Student: The target is a bacterial cyclase, with this sequence: MVRESPFGDSRGSKTKKEINVITLIARHQVADWDKWFAVYEEQRGQLAGMGVTGEAALRSTTDGNDVVVRHEFDSLEAAEEFIKQTENPEMAEALRAGGVDPDTLTMELFHCH

The starting nanobody, numbered sequentially like the target, is: EVQLQASGGGLVQAGGSLRLSCAASRSVGLFEAMGWYRQAPGKQRELVASIRRFDRTNYPDSVKGRFAISRDNAENTVYLQMNSLKPEDTAVYYCNTELHGGREFWGQGTQVTVSS

Tutor: All structures and binding effects here are a model's predictions, presumably reasonable guesses rather than measurements.

Student: The first trial is L30H/R53K/R56I. The binder's Leu30, in CDR1, rests against target Leu109, while Arg53 and Arg56, in CDR2, form salt bridges with target Glu87 and Asp103. Is this variant a stronger or weaker binder?

Tutor: Much weaker, by prediction, with no dependable pose. Making a hydrophobic contact polar and removing Asp103's positive partner could both hurt, but the replacements can't be judged separately here.

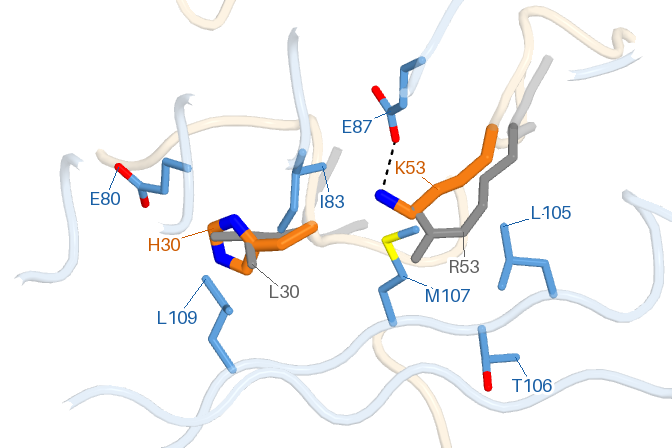
L30H and R53K near target Ile83, Glu87 and Leu109, with old side chains gray, new ones orange and target residues blue. Throughout, dashed lines are the polar contacts of just the one model drawn; the text follows the consensus of the predictions, so the two can differ.

Student: The binder's Arg26, in CDR1, touches Leu76 and pairs with Glu80 in a target helix. Would you expect R26H to loosen the hold?

Tutor: Yes, the predicted hold loosens, and the placement becomes uncertain. Histidine is shorter and mostly neutral, so it probably can't maintain the salt bridge.

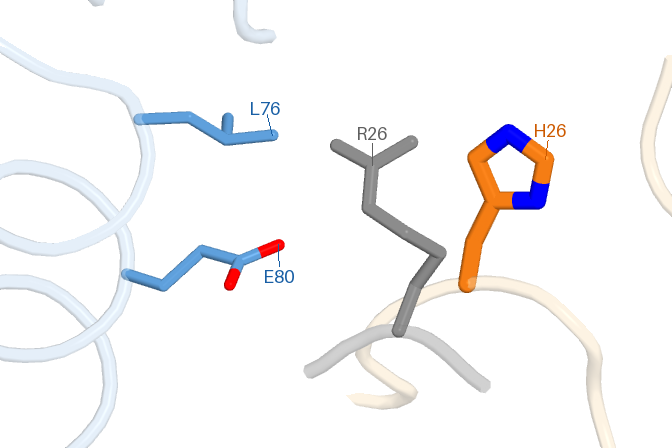
R26H beside target Leu76 and Glu80.

Student: Is R53K alone, at the salt bridge to target Glu87, likely to make the binder stickier?

Tutor: No, likely less sticky, and without a settled pose. Lysine keeps the charge, so shape or hydrogen bonding presumably matters: arginine ends in a flat group with several donors. The starting sequence remains the working design.

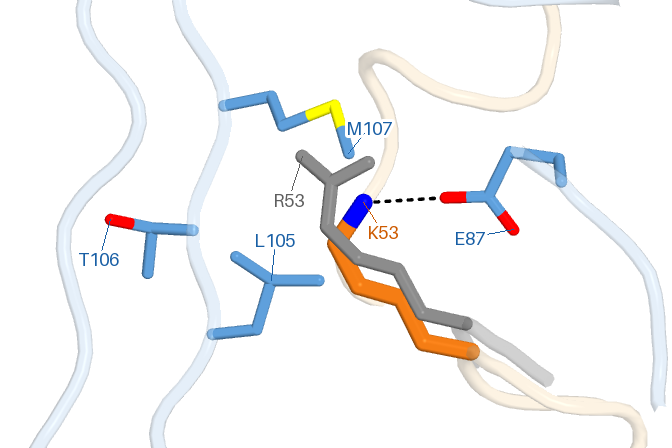
R53K with target Glu87, Leu105 and Met107.

Student: Next is S27Q/R53H/H100R. Ser27, in CDR1, touches target Glu80, Arg53 pairs with Glu87, and His100, in CDR3, lies against Glu108. My colleague thinks this binds more poorly. Is that true?

Tutor: No, it is predicted to bind more strongly, and it becomes the working design. Gln27 contacts target Glu80, Ile83 and Lys84, and its backbone hydrogen-bonds to Glu80. His53, flat like arginine, hydrogen-bonds to target Glu87 and rests against both it and Leu105. Arg100 meets Thr106 and forms a salt bridge with Glu108. The binder's Glu32 also gains a hydrogen bond to the backbone of target Met107. Broader contact and the new charge pair plausibly help, though the credit can't be divided.

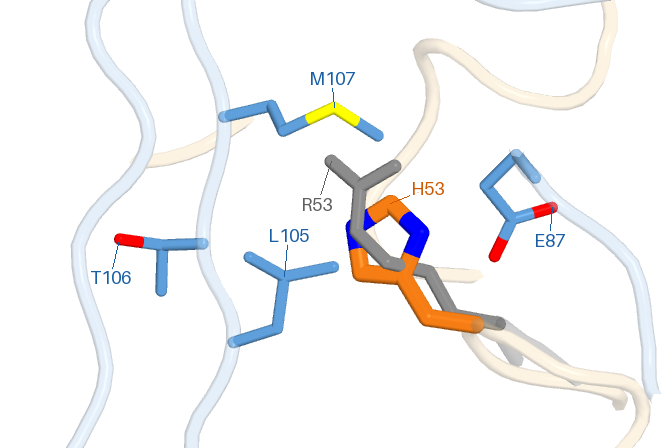
R53H with target Glu87, Leu105 and Thr106.

Student: Now L30M/E32S/F54L. Leu30 sits against target Ile83 and Leu109, and Glu32 touches Thr106 besides bonding to Met107. Phe54, in CDR2, nestles among Glu87, Ala92, Leu95, Pro102 and Leu105. Would this bind less well than the working design?

Tutor: Yes, far less well in the prediction, with no convincing pose. Leucine may underfill the ring's hydrophobic patch, serine may fall short of Met107, and flexible methionine may fit less snugly.

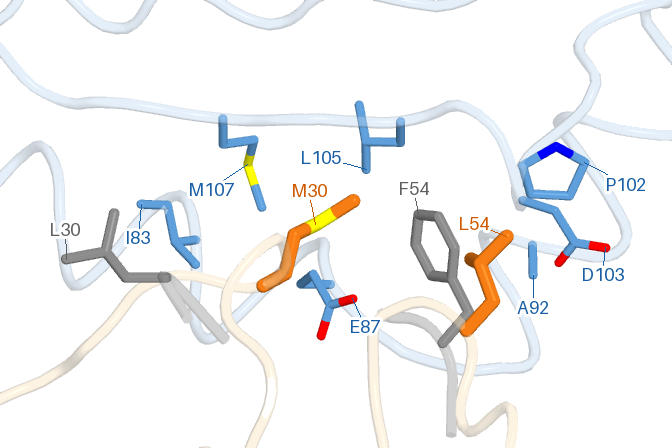
F54L and L30M laid onto the earlier pose, near target Ile83, Ala92, Pro102 and Leu105.

Student: Q27I/G29T/L30M is all in CDR1. Gln27 lies along target Glu80, Ile83 and Lys84, Gly29 grazes Ile83, Glu87 and Met107, and Leu30 touches Ile83 and Leu109. Is binding enhanced?

Tutor: No, predicted binding is greatly diminished, and the pose is unreliable. Isoleucine and threonine branch close to the backbone and might distort a loop lying this near the target, though methionine could contribute too.

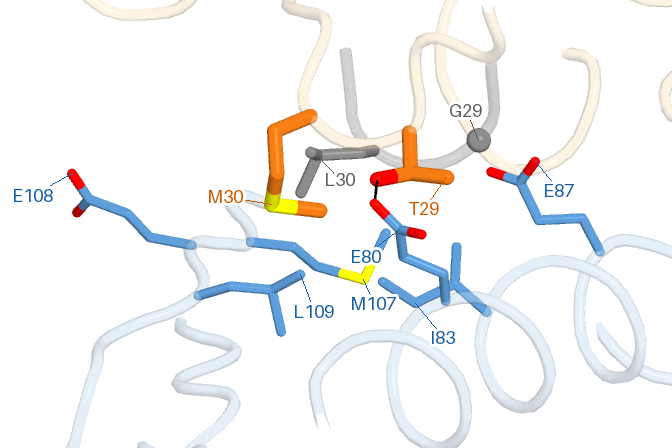
L30M and G29T near target Ile83, Glu87, Met107 and Leu109.

Student: What about G29D alone, where glycine only brushes target Ile83, Glu87 and Met107? Stronger or weaker?

Tutor: Predicted to be much weaker, with no clear placement. Glycine's slight contact may mean there is little room, or the loop may need its flexibility. Aspartate would also bring negative charge toward Glu87.

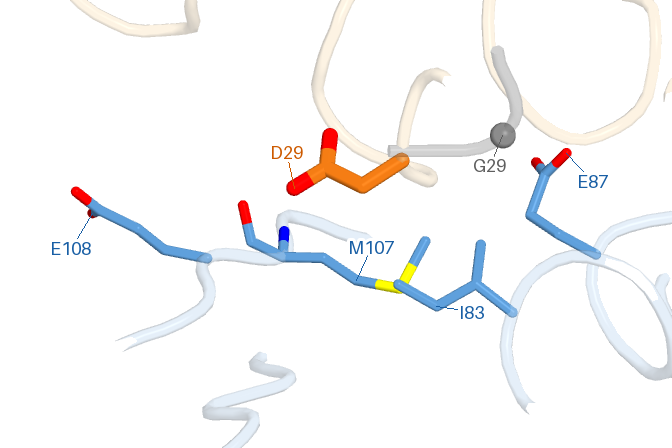
G29D laid onto the earlier pose, near target Ile83, Glu87 and Met107.

Student: Then D55N/R56S/R100V. Asp55, in CDR2, has no lasting target contact. Arg56 pairs with target Asp103, and Arg100 pairs with Glu108 while touching Thr106. Would you expect the hold to loosen?

Tutor: Yes, it loosens sharply in the model, and no pose is trustworthy. Neither serine nor valine can make a salt bridge, so the loss of those pairs is a plausible cause.

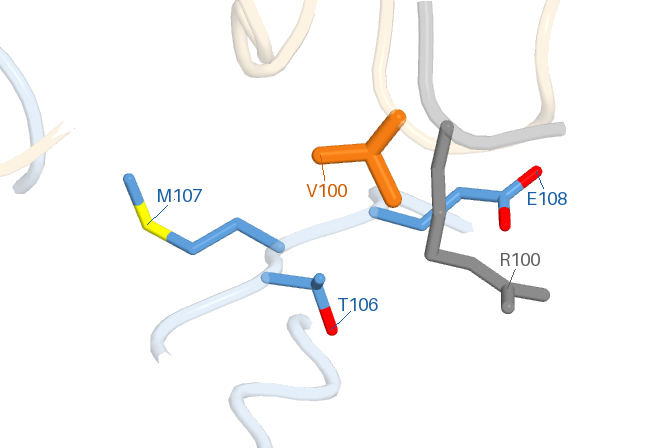
R100V laid onto the earlier pose, beside target Thr106, Met107 and Glu108.

Student: Consider R26F/E32R/F54L. Arg26 pairs with target Glu80, Glu32 contacts Thr106 and Met107, and Phe54 occupies the patch around Leu95. Is this likely to be stickier?

Tutor: No, likely far less sticky, with no firm pose. It removes Glu80's partner, reverses a charge beside the target strand and takes away the ring at 54. Any of these might be responsible.

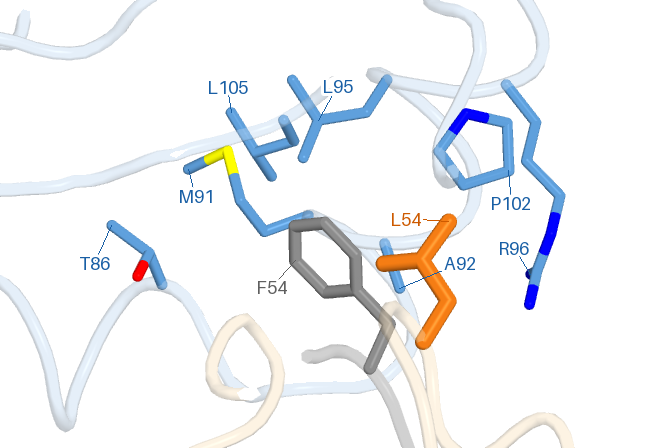
F54L among target Ala92, Leu95, Pro102 and Leu105.

Student: Gly101, in CDR3, makes no consistent target contact. My colleague thinks G101P binds more poorly than the working design. Do you agree?

Tutor: The prediction sides with your colleague by a wide margin, and the pose is uncertain. Contacts don't explain it. Proline restricts the backbone and might misplace the neighbouring Arg100.

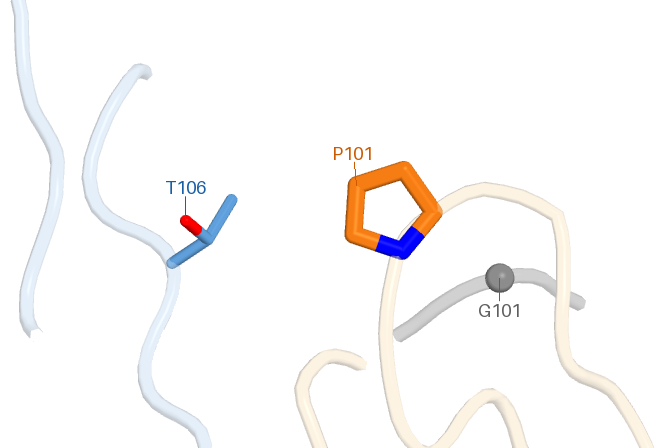
G101P near target Thr106.

Student: In L30A/F54H/D55N, the old Leu30 touches target Ile83 and Leu109, Phe54 covers the patch around Leu95, and Asp55 has no stable partner. Would it bind less well?

Tutor: Yes, the model expects much poorer binding and can't place it reliably. Alanine is small and histidine polar, so both hydrophobic contacts probably suffer.

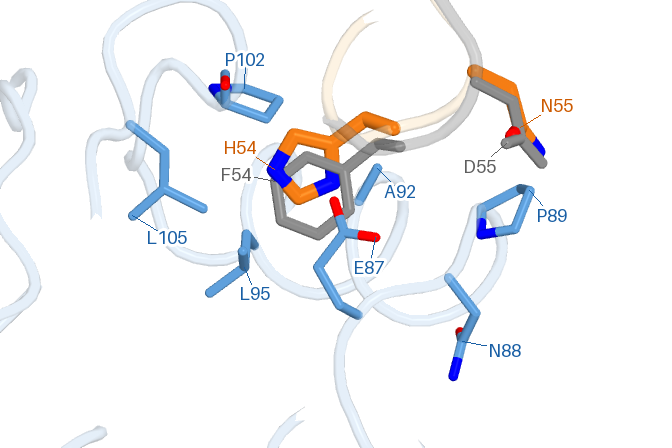
F54H and D55N laid onto the earlier pose, near target Glu87, Ala92, Leu95 and Pro102.

Student: R26N/F54H/D55F changes Glu80's partner Arg26, that same Phe54, and the unengaged Asp55. Is binding enhanced?

Tutor: No, computed binding falls steeply, with no credible pose. Asparagine can't preserve the salt bridge, and a ring at 55 seemingly doesn't make up for the other changes. The working design still carries only S27Q/R53H/H100R.

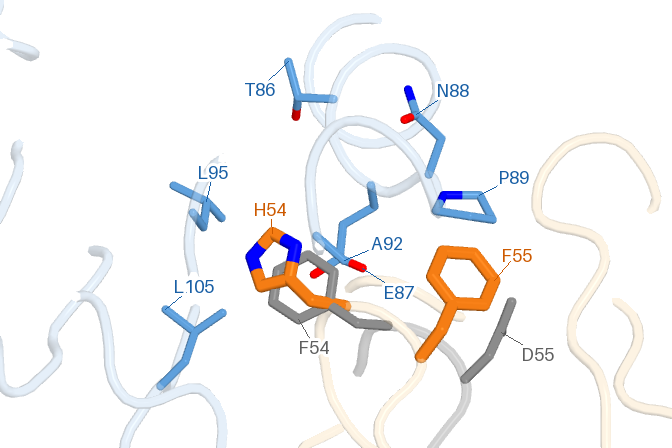
F54H and D55F near target Glu87, Pro89, Ala92 and Leu95.

Student: Next is E32T/H53R/R100K. Glu32 touches target Thr106 and bonds to Met107's backbone, His53 contacts Glu87 and Leu105, and Arg100 contacts Thr106 and Glu108. Stronger or weaker?

Tutor: Stronger, as modelled, so all three replacements enter the working design. Thr32 loses the hydrogen bond and only skims Thr106. Arg53 regains its salt bridge to Glu87, touches Leu105 and hydrogen-bonds to that residue's backbone. Lys100 keeps the Glu108 salt bridge and lies against Thr106, though it comes close to the target's similarly charged Arg27. Arg53's double attachment may outweigh the costs, but this trial doesn't isolate it.

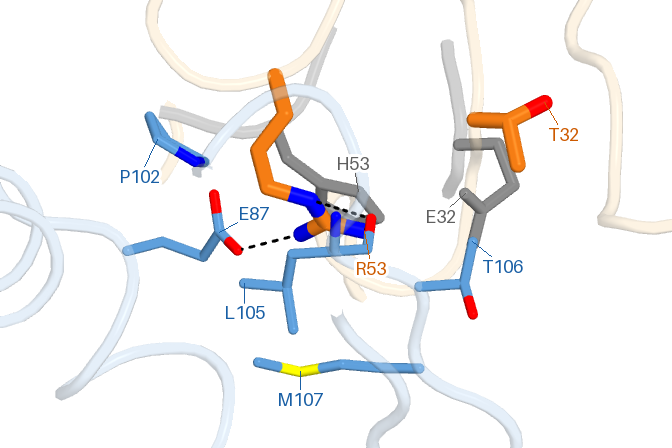
H53R and E32T with target Glu87, Leu105, Thr106 and Met107.

Student: With Thr32 just skimming target Thr106, would you expect T32K to loosen the hold?

Tutor: Yes, the predicted hold loosens greatly, and the pose becomes doubtful. So light a contact hardly explains that. Glutamate was accommodated earlier, which suggests charge more than length, perhaps because the binder's Arg53 and Lys100 also face this stretch of the target.

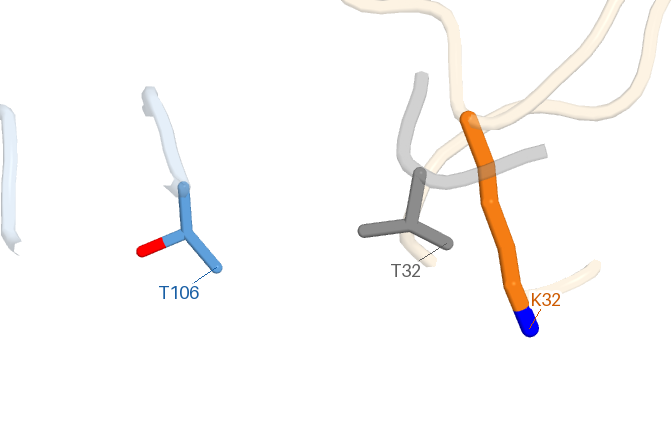
T32K beside target Thr106.

Student: G101P comes up again on the current working design, where Gly101 still has no steady partner. Is it likely to make the binder stickier?

Tutor: Yes, likely stickier, and the working design keeps it. Pro101 makes no steady contact either, but Thr32 now rests on target Thr106 and the binder's Leu99 on Glu108, while Phe54 loses Leu105. Proline may hold CDR3 in a useful shape. Since it was strongly disfavored before E32T/H53R/R100K, its predicted effect depends on the surrounding sequence.

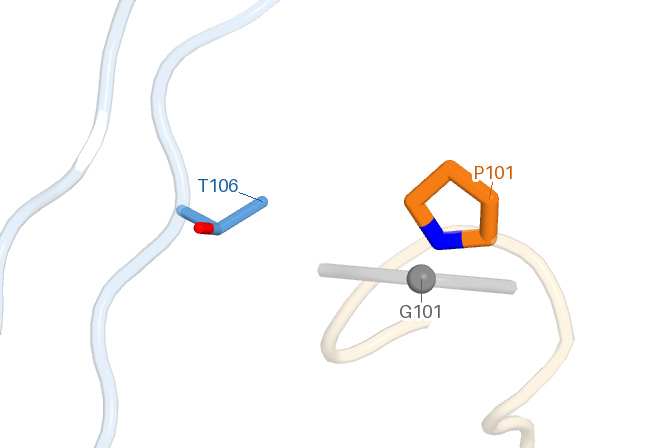
G101P near target Thr106, with the old binder laid onto the new pose.

Student: Now G29N/R52N/L99P. Gly29 grazes target Ile83, Glu87 and Met107, Arg52 in CDR2 now pairs with Asp103, and Leu99 touches Glu108. My colleague suspects poorer binding. What is your opinion?

Tutor: The model agrees, predicting far poorer binding and no secure pose. Crowding at 29, a lost salt bridge and another proline constraining CDR3 are all possible causes.

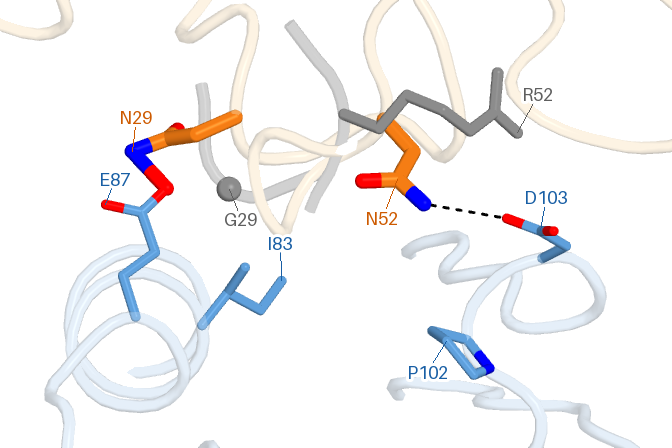
G29N and R52N near target Ile83, Glu87 and Asp103.

Student: G29K/L30F/L99F enlarges that glycine, the Leu30 lying against target Ile83, Met107 and Leu109, and the Leu99 against Glu108. Would it bind less well?

Tutor: Yes, much less well by prediction, again without a dependable placement. The added bulk may not fit. Lysine's charge might seem suited to Glu87, yet every variant replacing Gly29 fares badly, consistent with a need for glycine's size or flexibility.

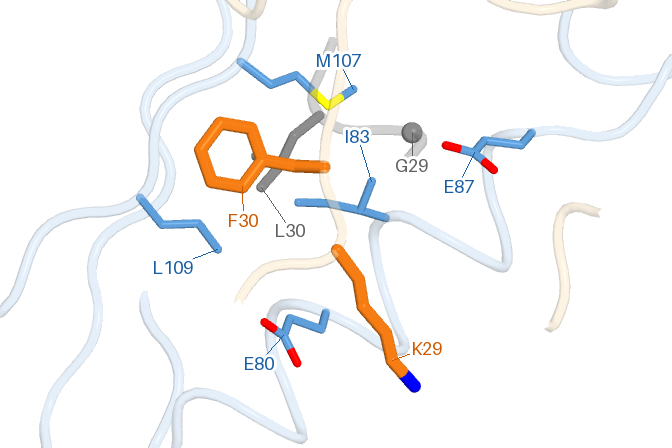
L30F and G29K near target Ile83, Glu87, Met107 and Leu109.

Student: In R26I/L30F/F54Y, the old Arg26 pairs with target Glu80, Leu30 touches Ile83, Met107 and Leu109, and Phe54 touches Ala92, Leu95 and Pro102. Is binding enhanced?

Tutor: No, predicted binding is greatly diminished. Ile26 has no steady contact, Phe30 keeps Ile83 and Leu109 but loses Met107, and Tyr54 keeps its predecessor's partners. Gln27 now hydrogen-bonds to Glu80's backbone instead of bonding through its own, and Leu99 leaves Glu108. The missing salt bridge and altered CDR1 fit are plausible causes, while tyrosine's own effect is unresolved.

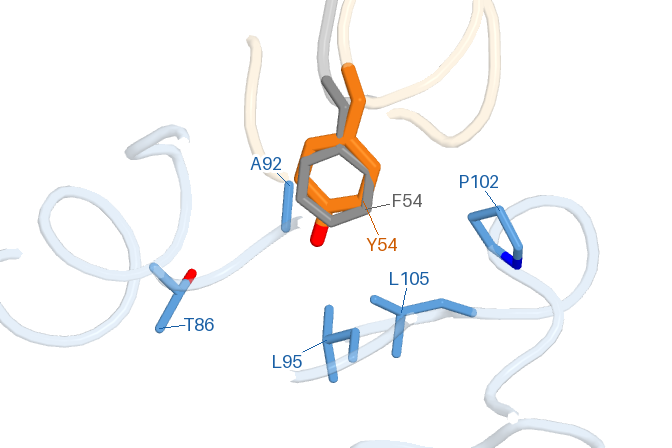
F54Y among target Ala92, Leu95, Pro102 and Leu105.

Student: Which design is best overall?

Tutor: The one carrying S27Q/E32T/H100K/G101P, with Arg53 restored. It is predicted to bind far better than the start, with a confidently modelled interface. Its sequence is: EVQLQASGGGLVQAGGSLRLSCAASRQVGLFTAMGWYRQAPGKQRELVASIRRFDRTNYPDSVKGRFAISRDNAENTVYLQMNSLKPEDTAVYYCNTELKPGREFWGQGTQVTVSS

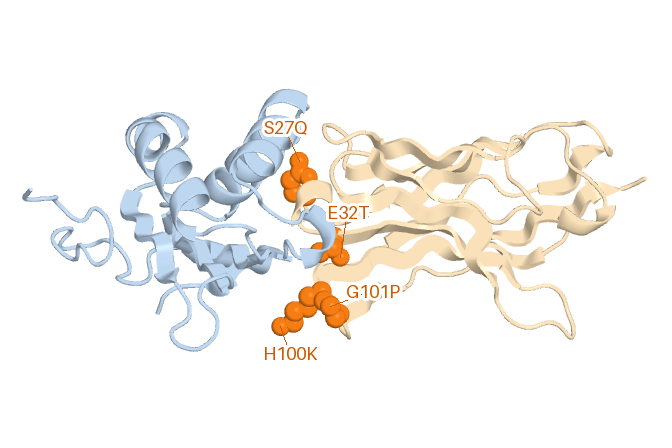
The whole final complex, with the target pale blue, the binder pale orange and side chains differing from the start as orange spheres.

Student: So what does this target want from a binder?

Tutor: The predictions favor positive side chains facing its acidic residues: the binder's Arg26 for Glu80, Arg53 and framework Arg71 for Glu87, Arg52 and Arg56 for Asp103, and Lys100 for Glu108. Single replacements support arginine over histidine at 26 and over lysine at 53.

They also favor two hydrophobic contacts, Leu30 against target Ile83, Met107 and Leu109, and Phe54 against Ala92, Leu95 and Pro102, although both positions change only alongside others. Gln27 lies along the target helix at Glu80, while Thr32 and Leu99 meet the strand at Thr106 and Glu108. Proline at 101 is favored only in the later sequence, with Thr32, Arg53 and Lys100.

The predictions argue against removing the salt bridges, giving position 29 a side chain, putting positive charge at 32 and, more tentatively, making the hydrophobic contacts smaller or more polar.